# Designing a minibinder for an anticodon-binding domain protein

Target, an anticodon-binding domain-containing protein from Chloroflexota: MGCYGIGVGRVMAIAVEQSHDEKGIIWPFGIAPYHLSLLGLDLDKGENRQLAEQLYRDLQAAGIEVLFDDRAESAGVKFNDADLLGLPLRAVLSKRSLKNGGIELKLRTQKESRIVPLAEAVQVIQQEVAAGLKGL

Starting binder, 79 residues: QSYKEIKETMDLEIAILKIMKKDASPQLAKKIIKIIAKLKELYKKFEEGREDKLKLIRELRIVNREFVVALMEFKRENQ

A model of the two together, with the target as the first chain:
């Protein structure tokens, strides 16, 4: 978590206390403002921006409500903001994730993430959203 | 999406918005007041049970996007 002003610190404290999650808000899928946080990291390197933007368009075309963080901010800021926003799914596209075979996908309610091949990412994310909306 | 989860989430949103309002700019505070009013109206409609639940859920998702925008605006003002 980066350095926050006093007001943001109070918001984080309330979110942590009431959510029983040390990282903040956890939106249920059915009322979440977006299904997925897509974090684009290392966007100035190689083909990362092109790949992230293509994934974003493909996810939108597949009906996934995506909040794409493509700002020129540090990875730490983007992770902290994603934790603050509390969307039910998080996908990370980075130099490291691509080296490891794809994107890093995580459910908000689980500790562990997994690497999903880029070619399978849209289908896998569609399946996670569908399961979350059904309450499975 | 049980009613319990919806109610708990709306309670959390209102609590967060009230904290934000105390330190927000006048313009953001006006937006926060409107979001709180929308949440309270939806809360009442869910409790009364007279309206279509799927319609209320869609309305709540729209208000929750307003909440996210306000939260990020608050962070920007207060970093």
């Amino acid at each position: 978590m980066g350095c926050y002003g006093i007001g943001v610190g109070r918001v984080m404290a309330i979110a942590v206390e009431q959510s029983h999650d040390e990282k903040g808000i956890i939106w249920p899928f059915g009322i979440a403002p977006y299904h997925l946080s897509l974090l684009g990291l290392d966007l100035d390197k190689g083909e990362n921006r092109q790949l992230a933007e293509q994934l974003y368009r493909d996810l939108q075309a597949a009906g996934i409500e995506v909040l794409f963080d493509d700002r020129a901010e540090s990875a730490g800021v983007k992770f902290n903001d994603a934790d603050l926003l509390g969307l039910p799914l998080r996908a990370v596209l980075s130099k490291r994730s691509l080296k490891n075979g794809g994107i890093e996908l995580k459910l908000r309610t689980q500790k562990e993430s997994r690497i999903v091949p880029l070619a399978e990412a849209v289908q896998v994310i569609q399946q996670e959203v569908a399961a979350g909306l059904k309450g499975l | 999406q049980s009613y319990k989860e919806i109610k708990e989430t709306m309670d959390l949103e209102i609590a967060i918005l009230k904290i934000m309002k105390k330190d927000a700019s006048p313009q953001l505070a006006k937006k926060i007041i409107k979001i709180i009013a929308k949440l309270k109206e939806l809360y009442k409609k869910f409790e009364e049970g007279r309206e279509d639940k799927l319609k209320l859920i869609r309305e709540l998702r729209i208000v929750n996007r307003e909440f996210v925008v306000a939260l990020m605006e608050f962070k920007r003002e207060n970093q």

The binder meets the target with its first and third helices. The site combines a largely hydrophobic loop, including target Ile25, Trp27, Ile31, Pro33 and Tyr34, with helical residues such as Val8, Val11, Leu84 and Leu85. Target Glu65 and Asp81 offer negative charges.

All structures and binding outcomes here are computed predictions, not measurements. Each variant mutates the best design so far, initially the starting binder, and is compared with it.

## Leu60 to Asp, Phe67 to Trp, Asn78 to Thr

Q: What follows from these three mutations in helix 3?

A: The variant is expected to be a far weaker binder and is dropped. Previously, binder Leu60 lay against target Ile31, Phe67 against target Ile25 and Trp27, and Asn78 made a backbone hydrogen bond to target Gly5. The new complex cannot be modeled reliably. A charge beside Ile31 or an oversized ring could be responsible.

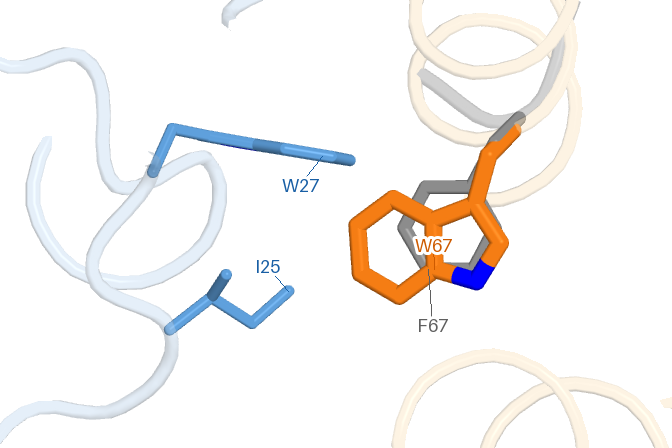
Phe67 to Trp near target Ile25 and Trp27, with the variant overlaid on the earlier pose (old side chain gray, new orange, target residues blue). Each close-up shows one of several predicted models, with close polar atoms joined by dashes; the text counts only contacts that most of the models share.

## Leu12 to Gln, Phe74 to Tyr

Q: How does added polarity in helices 1 and 3 fare?

A: Predicted affinity is essentially unchanged, and neither mutation is kept. Binder Gln12 retains target Gln18 and Ile25 but loses Ile14, while Tyr74 retains target Gly7 and Val8 but loses Val11. Both positions seem to tolerate a polar group.

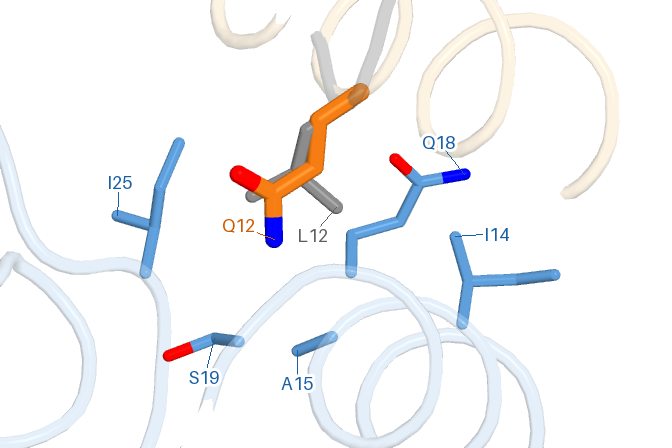
Leu12 to Gln, with target Ile14, Ala15, Gln18, Ser19 and Ile25.

## Leu12 to Met, Arg65 to Leu, Met72 to Ile

Q: What if all three positions receive hydrophobic replacements?

A: This is computed to be unfavorable, so the starting design stays. Binder Leu65 still touches target Pro33 and Tyr34, but cannot make arginine's salt bridge to target Glu65 or its hydrogen bond to the Pro33 backbone. Binder Met12 loses target Ile14 and Ile25, and Ile72 loses target Asp81. Any of these losses may contribute.

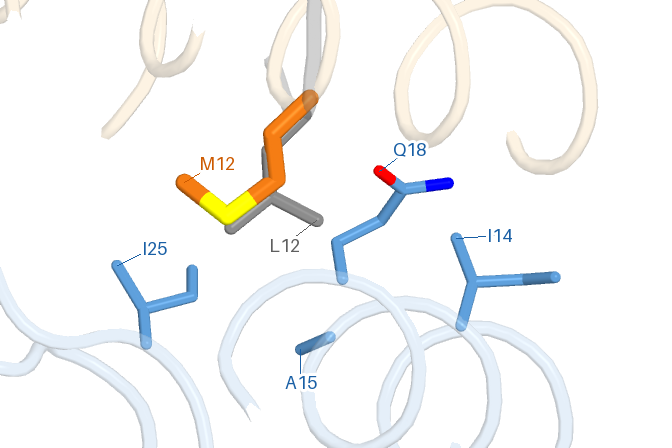
Leu12 to Met, with target Ile14, Ala15, Gln18 and Ile25.

## Lys40 to Glu, Val68 to Ile

Q: What comes of reversing a charge in helix 2 and adding a carbon in helix 3?

A: The pair is expected to enhance affinity, and both mutations are carried forward. Binder Val68 touched target Pro33 and Leu85; isoleucine also reaches Trp27 and Tyr34. Position 40 has no lasting target contact in either form, so fuller hydrophobic packing at 68 is the likelier cause, though it is not tested alone.

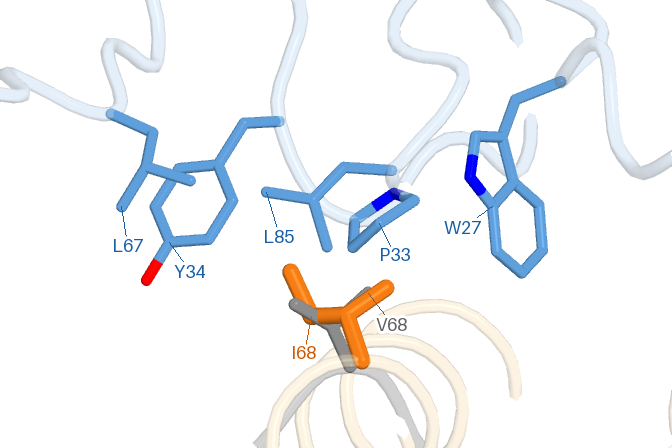
Val68 to Ile, with target Trp27, Pro33, Tyr34, Leu67 and Leu85.

## Lys7 to Leu, Asn64 to Leu

Q: Does leucine suit these two polar positions?

A: The variant scores far below the best design so far and is discarded. Binder Leu64 lies against target Trp27 and Pro33 as asparagine did, but loses the hydrogen bond to the target Ile31 backbone. Position 7 stays off the interface. Covering a backbone group without giving it a partner is a plausible cost.

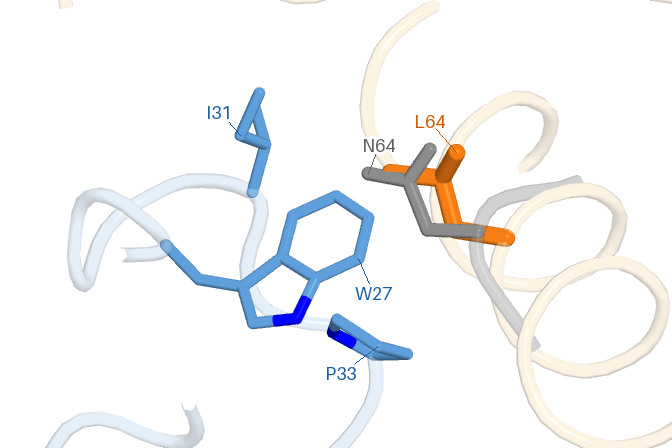
Asn64 to Leu, with target Trp27, Ile31 and Pro33.

## Glu13 to Met, Met72 to Arg, Lys75 to His

Q: What happens when charges are rearranged across both contacting helices?

A: Affinity is expected to fall sharply, and nothing is kept. Binder Arg72 gives up methionine's packing on target Asp81 and Leu85 and sits near target Arg71, where like charges may repel. Binder His75 keeps target Val8 but loses the salt bridge to Asp81. Binder Met13 touches target Trp27 as before, so suspicion falls on helix 3.

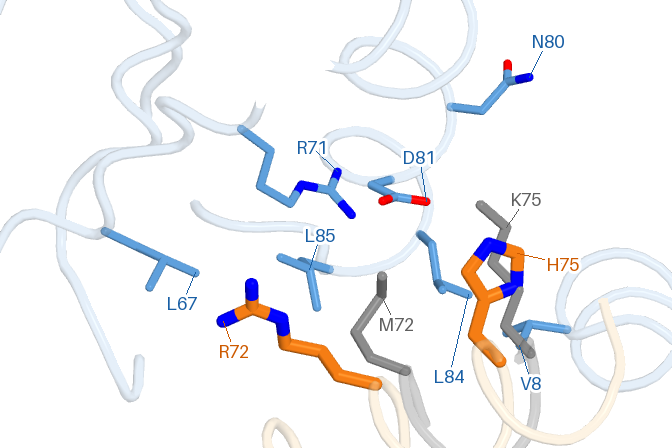
Lys75 to His and Met72 to Arg, with target residues including Val8, Arg71, Asp81 and Leu85.

## Asp11 to Ser, Asn64 to Leu

Q: How does Leu64 do alongside a different mutation in helix 1?

A: It comes out far behind in the prediction and is set aside. Binder position 11 makes no stable target contact before or after, while Leu64 again lacks the hydrogen bond to target Ile31. The same result with different companions points to a need for Asn64.

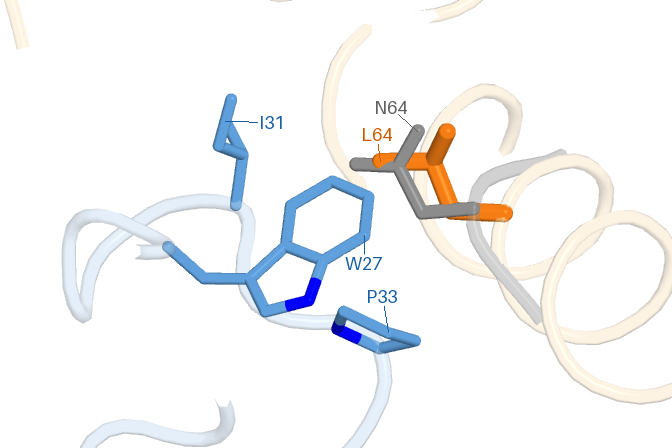
Asn64 to Leu, beside target Trp27, Ile31 and Pro33.

## Ile19 to Met, Met20 to Leu, Arg65 to Met

Q: What about two hydrophobic swaps in helix 1 and an uncharged residue at 65?

A: A much weaker binder is expected, so these are dropped. Binder Ile19 and Met20 had packed around target Val11, and Arg65 had paired with target Glu65. Methionine cannot form that salt bridge, but with no dependable pose for the variant, the cause remains uncertain.

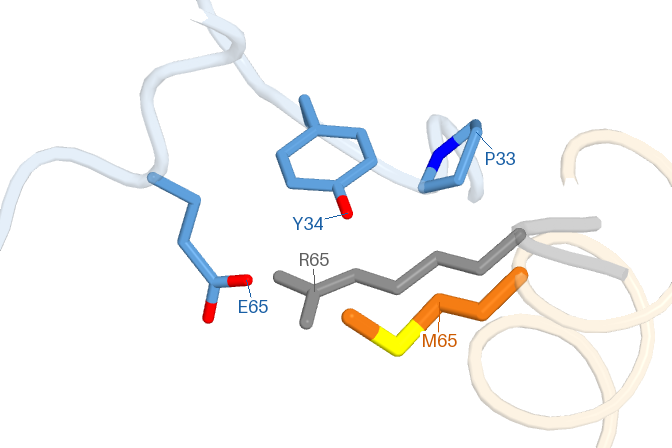
Arg65 to Met, with target Pro33, Tyr34 and Glu65.

## Arg65 to Lys, Phe67 to Ala, Ile68 to Phe

Q: Suppose the aromatic ring moves one position along helix 3, and lysine replaces arginine?

A: The combination is computed to be strongly unfavorable and is not retained. Binder Ala67 no longer reaches target Ile25 or Trp27. Binder Phe68 gains target Leu67 and Leu87 but also leaves Trp27. Binder Lys65 keeps the salt bridge, losing target Tyr34 and the backbone hydrogen bond. New packing elsewhere apparently cannot offset these losses.

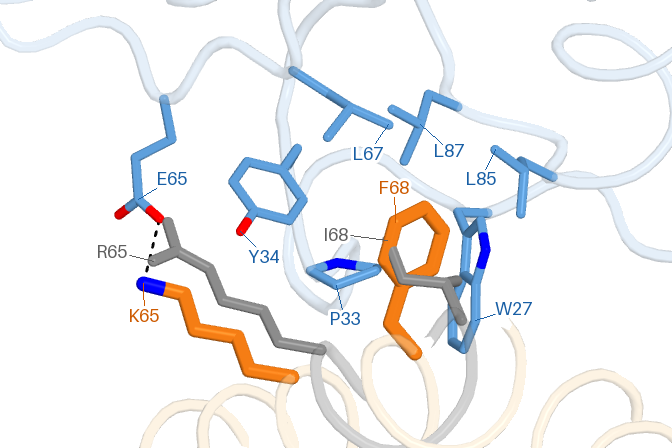
Ile68 to Phe and Arg65 to Lys, with target residues including Trp27, Pro33, Glu65, Leu67 and Leu87.

## Ile16 to Trp, Arg65 to Lys, Phe74 to Ile

Q: What if helix 1 gains a ring and helix 3 loses one, again with Lys65?

A: The variant scores about level, so the best design so far stands. Binder Trp16 loses target Met12 but reaches Val11, Gly24 and Leu84, while Ile74 loses target Val11 and only grazes Val8. Gains and losses may cancel. Binder Lys65 still pairs with target Glu65, suggesting that positive charge matters more here than arginine's backbone hydrogen bond.

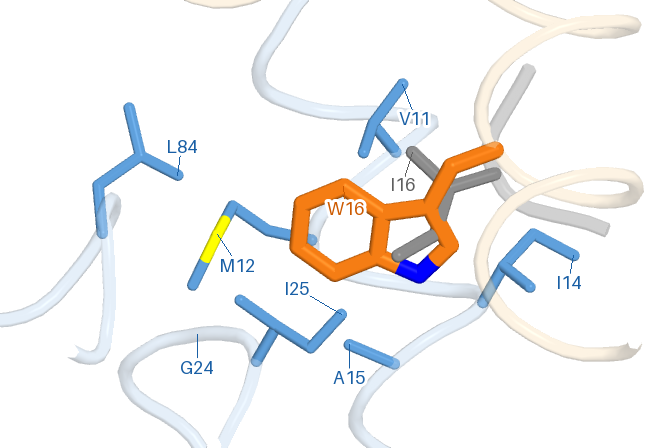
Ile16 to Trp, with target residues including Val11, Met12, Gly24, Ile25 and Leu84.

## Asn64 to Val, Arg65 to Trp

Q: How do hydrophobic side chains fare at these neighboring positions?

A: They are expected to reduce affinity greatly and are discarded. No trustworthy pose emerges. Valine cannot supply binder Asn64's hydrogen bond to target Ile31, nor tryptophan binder Arg65's salt bridge, so the loss of polar anchors is a reasonable guess.

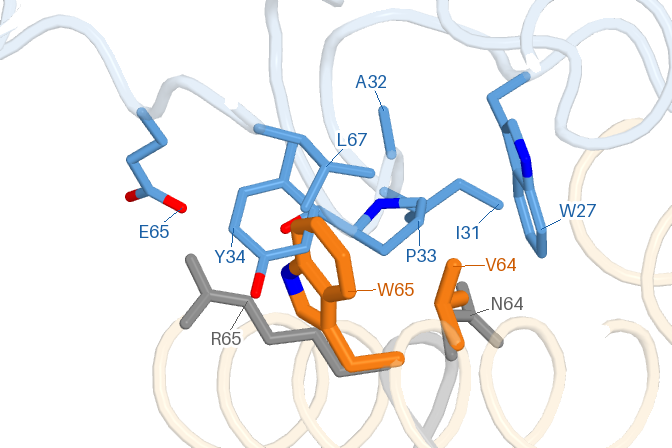
Arg65 to Trp and Asn64 to Val, overlaid on the earlier pose, with target residues including Ile31, Pro33 and Glu65.

## Ile57 to Phe, Arg61 to Lys, Phe67 to Ile

Q: What results from these three changes along helix 3?

A: The design falls far behind in the prediction and is not kept. Binder Phe57 packs on target Ile31 and Leu136, where isoleucine hardly touched the target. Binder Lys61 preserves the salt bridge to target Glu65 but loses the hydrogen bond to the Ala32 backbone. Binder Ile67 loses target Ile25 and Trp27. Either loss could outweigh the added packing.

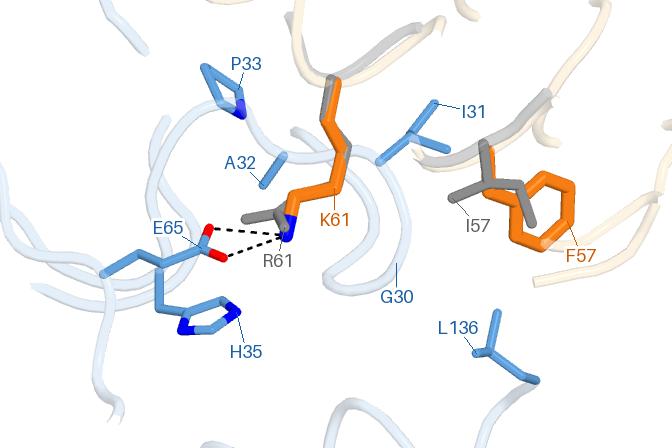
Arg61 to Lys and Ile57 to Phe, with target residues including Ile31, Ala32, Glu65 and Leu136.

## Arg61 to Phe, Ile68 to Thr

Q: What if position 61 turns aromatic and 68 turns polar?

A: This scores far below the best design so far and is dropped. The pose is too uncertain to read. Phenylalanine cannot reproduce binder Arg61's bonds to target Ala32 and Glu65, and threonine offers less hydrophobic surface for target Pro33 and Leu85; either might matter.

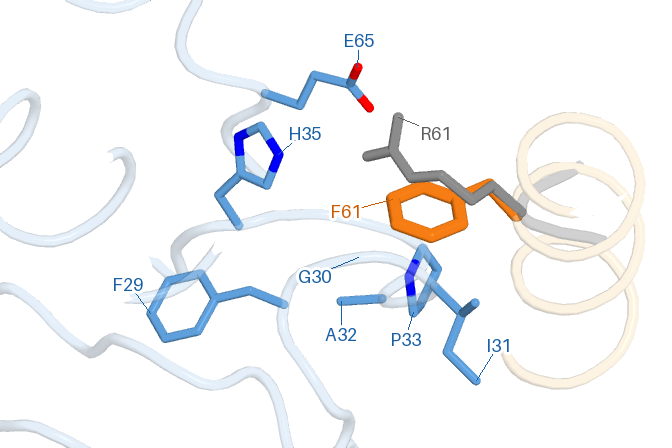
Arg61 to Phe, overlaid on the earlier pose, with target residues including Ile31, Ala32, His35 and Glu65.

## Asp11 to Ser, Glu13 to Val

Q: Does removing two negative charges from helix 1 matter?

A: Little change in affinity is expected, and neither mutation is adopted. Binder Val13 rests on target Trp27 as glutamate did, and Ser11 stays clear of the target. Since Ser11 is tolerated here, Leu64 looks more clearly responsible for their earlier joint result.

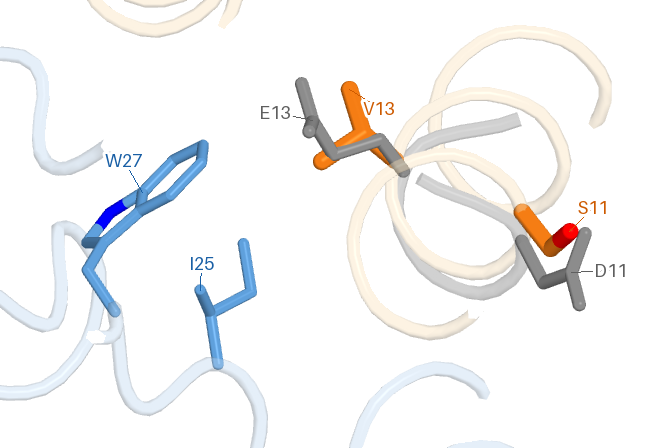
Glu13 to Val and Asp11 to Ser, with target Ile25 and Trp27.

## Met20 to Phe, Arg61 to Trp

Q: How are aromatic rings received at 20 and 61?

A: The pair is computed to be highly unfavorable and is left behind. Binder Met20 had touched target Val11, and Arg61 had bonded to target Ala32 and Glu65. The variant has no reliable placement. Again a ring replaces the charge at 61, although Phe20 may share the blame.

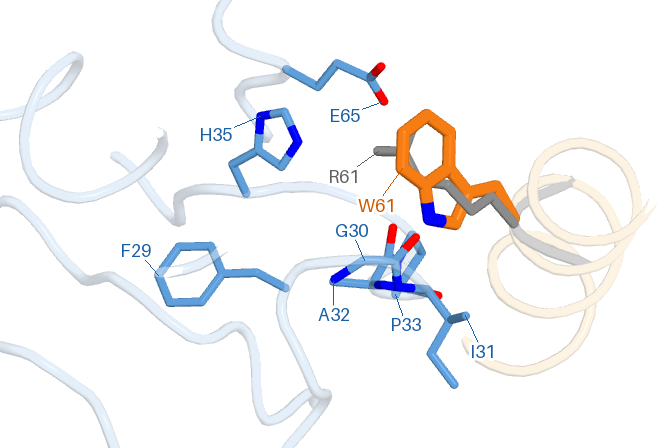
Arg61 to Trp, overlaid on the earlier pose, with target residues including Ala32, His35 and Glu65.

## Leu12 to Val, Phe67 to Asn, Ile68 to Phe

Q: What about smaller residues at 12 and 67 with a larger one at 68?

A: The variant is expected to be a much weaker binder and is not pursued. Binder Val12 retains only target Ile25, and Asn67 merely brushes target Trp27. Binder Phe68 again trades target Trp27 for Leu67 and Leu87. Thinner packing around Trp27 is a likely contributor.

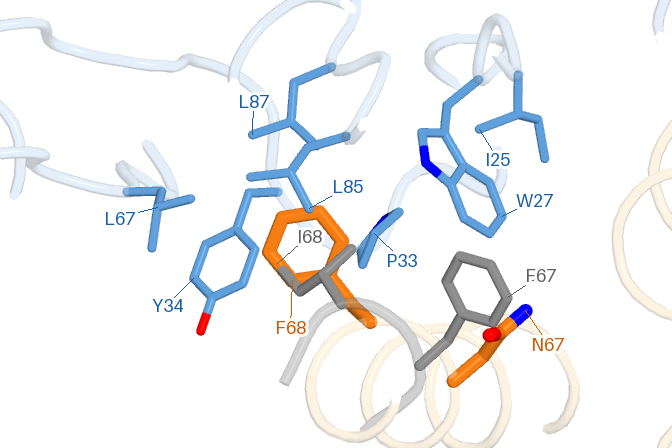
Ile68 to Phe and Phe67 to Asn, with target residues including Ile25, Trp27, Leu67 and Leu87.

## Thr9 to Tyr, Leu12 to Tyr, Glu13 to Val

Q: What do two tyrosines and a valine do in helix 1?

A: They come out ahead in the prediction, and all three are kept. Binder Tyr9 retains threonine's contacts with target Trp27 and Ile31, adds Ser19, Ile26 and Pro28, and hydrogen-bonds to the Ile26 backbone. Binder Tyr12 keeps target Ala15 and Ile25, exchanging Asp21 and Gly24 for Ser19 and His20. Binder Arg61 also gains a hydrogen bond to target His35. Val13, still on target Trp27, appeared in a neutral variant earlier, so one or both tyrosines probably supply the gain.

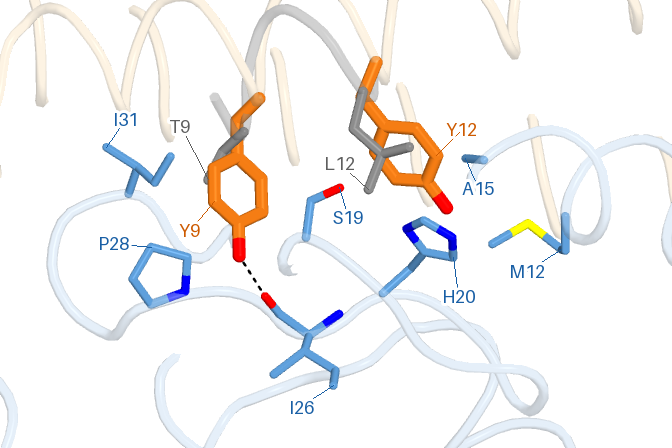
Leu12 to Tyr and Thr9 to Tyr, with target residues including Ala15, Ser19, His20, Ile26 and Pro28.

## The resulting design

The best design overall carries Thr9 to Tyr, Leu12 to Tyr, Glu13 to Val, Lys40 to Glu and Val68 to Ile. It is expected to be a far stronger binder than the starting design, and its interface is modeled with confidence.

Final sequence: QSYKEIKEYMDYVIAILKIMKKDASPQLAKKIIKIIAKLEELYKKFEEGREDKLKLIRELRIVNREFIVALMEFKRENQ

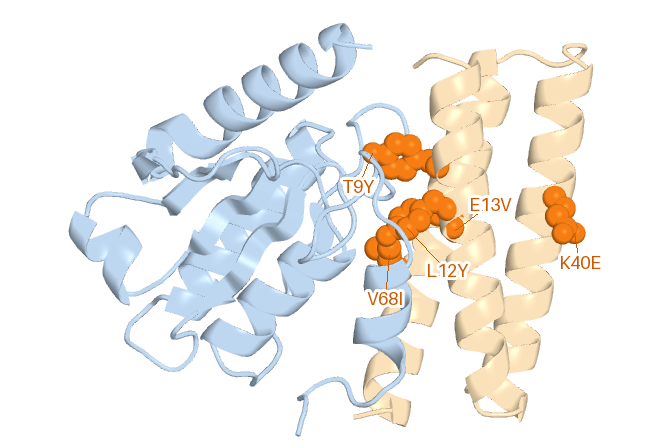
The whole final complex, target in pale blue and binder in pale orange, with side chains that differ from the start as orange spheres.

## What this target wants from a binder

The predictions favor close packing around the target's Trp27 loop, secured by polar bonds. Because mutations came in groups, each position's role is an inference.

In binder helix 3, they favor Asn64 for the target Ile31 backbone, Arg61 for target Ala32 and Glu65, and a positive residue at 65 for that same glutamate. Phe67 covers target Ile25 and Trp27, while the mid-sized Ile68 fits against target Pro33, Tyr34 and Leu85. Binder Leu60, Met72 and Lys75 are worth preserving opposite target Ile31, Leu85 and Asp81, respectively.

In binder helix 1, the predictions favor tyrosines at 9 and 12, whose rings spread across the loop and, at 9, add a backbone hydrogen bond. Binder positions 11, 13, 16 and 74 appear more forgiving.

They argue against hydrophobic replacements at binder positions 61, 64 and 65, against shrinking Phe67 or moving its ring to 68, and against placing a positive charge beside target Arg71.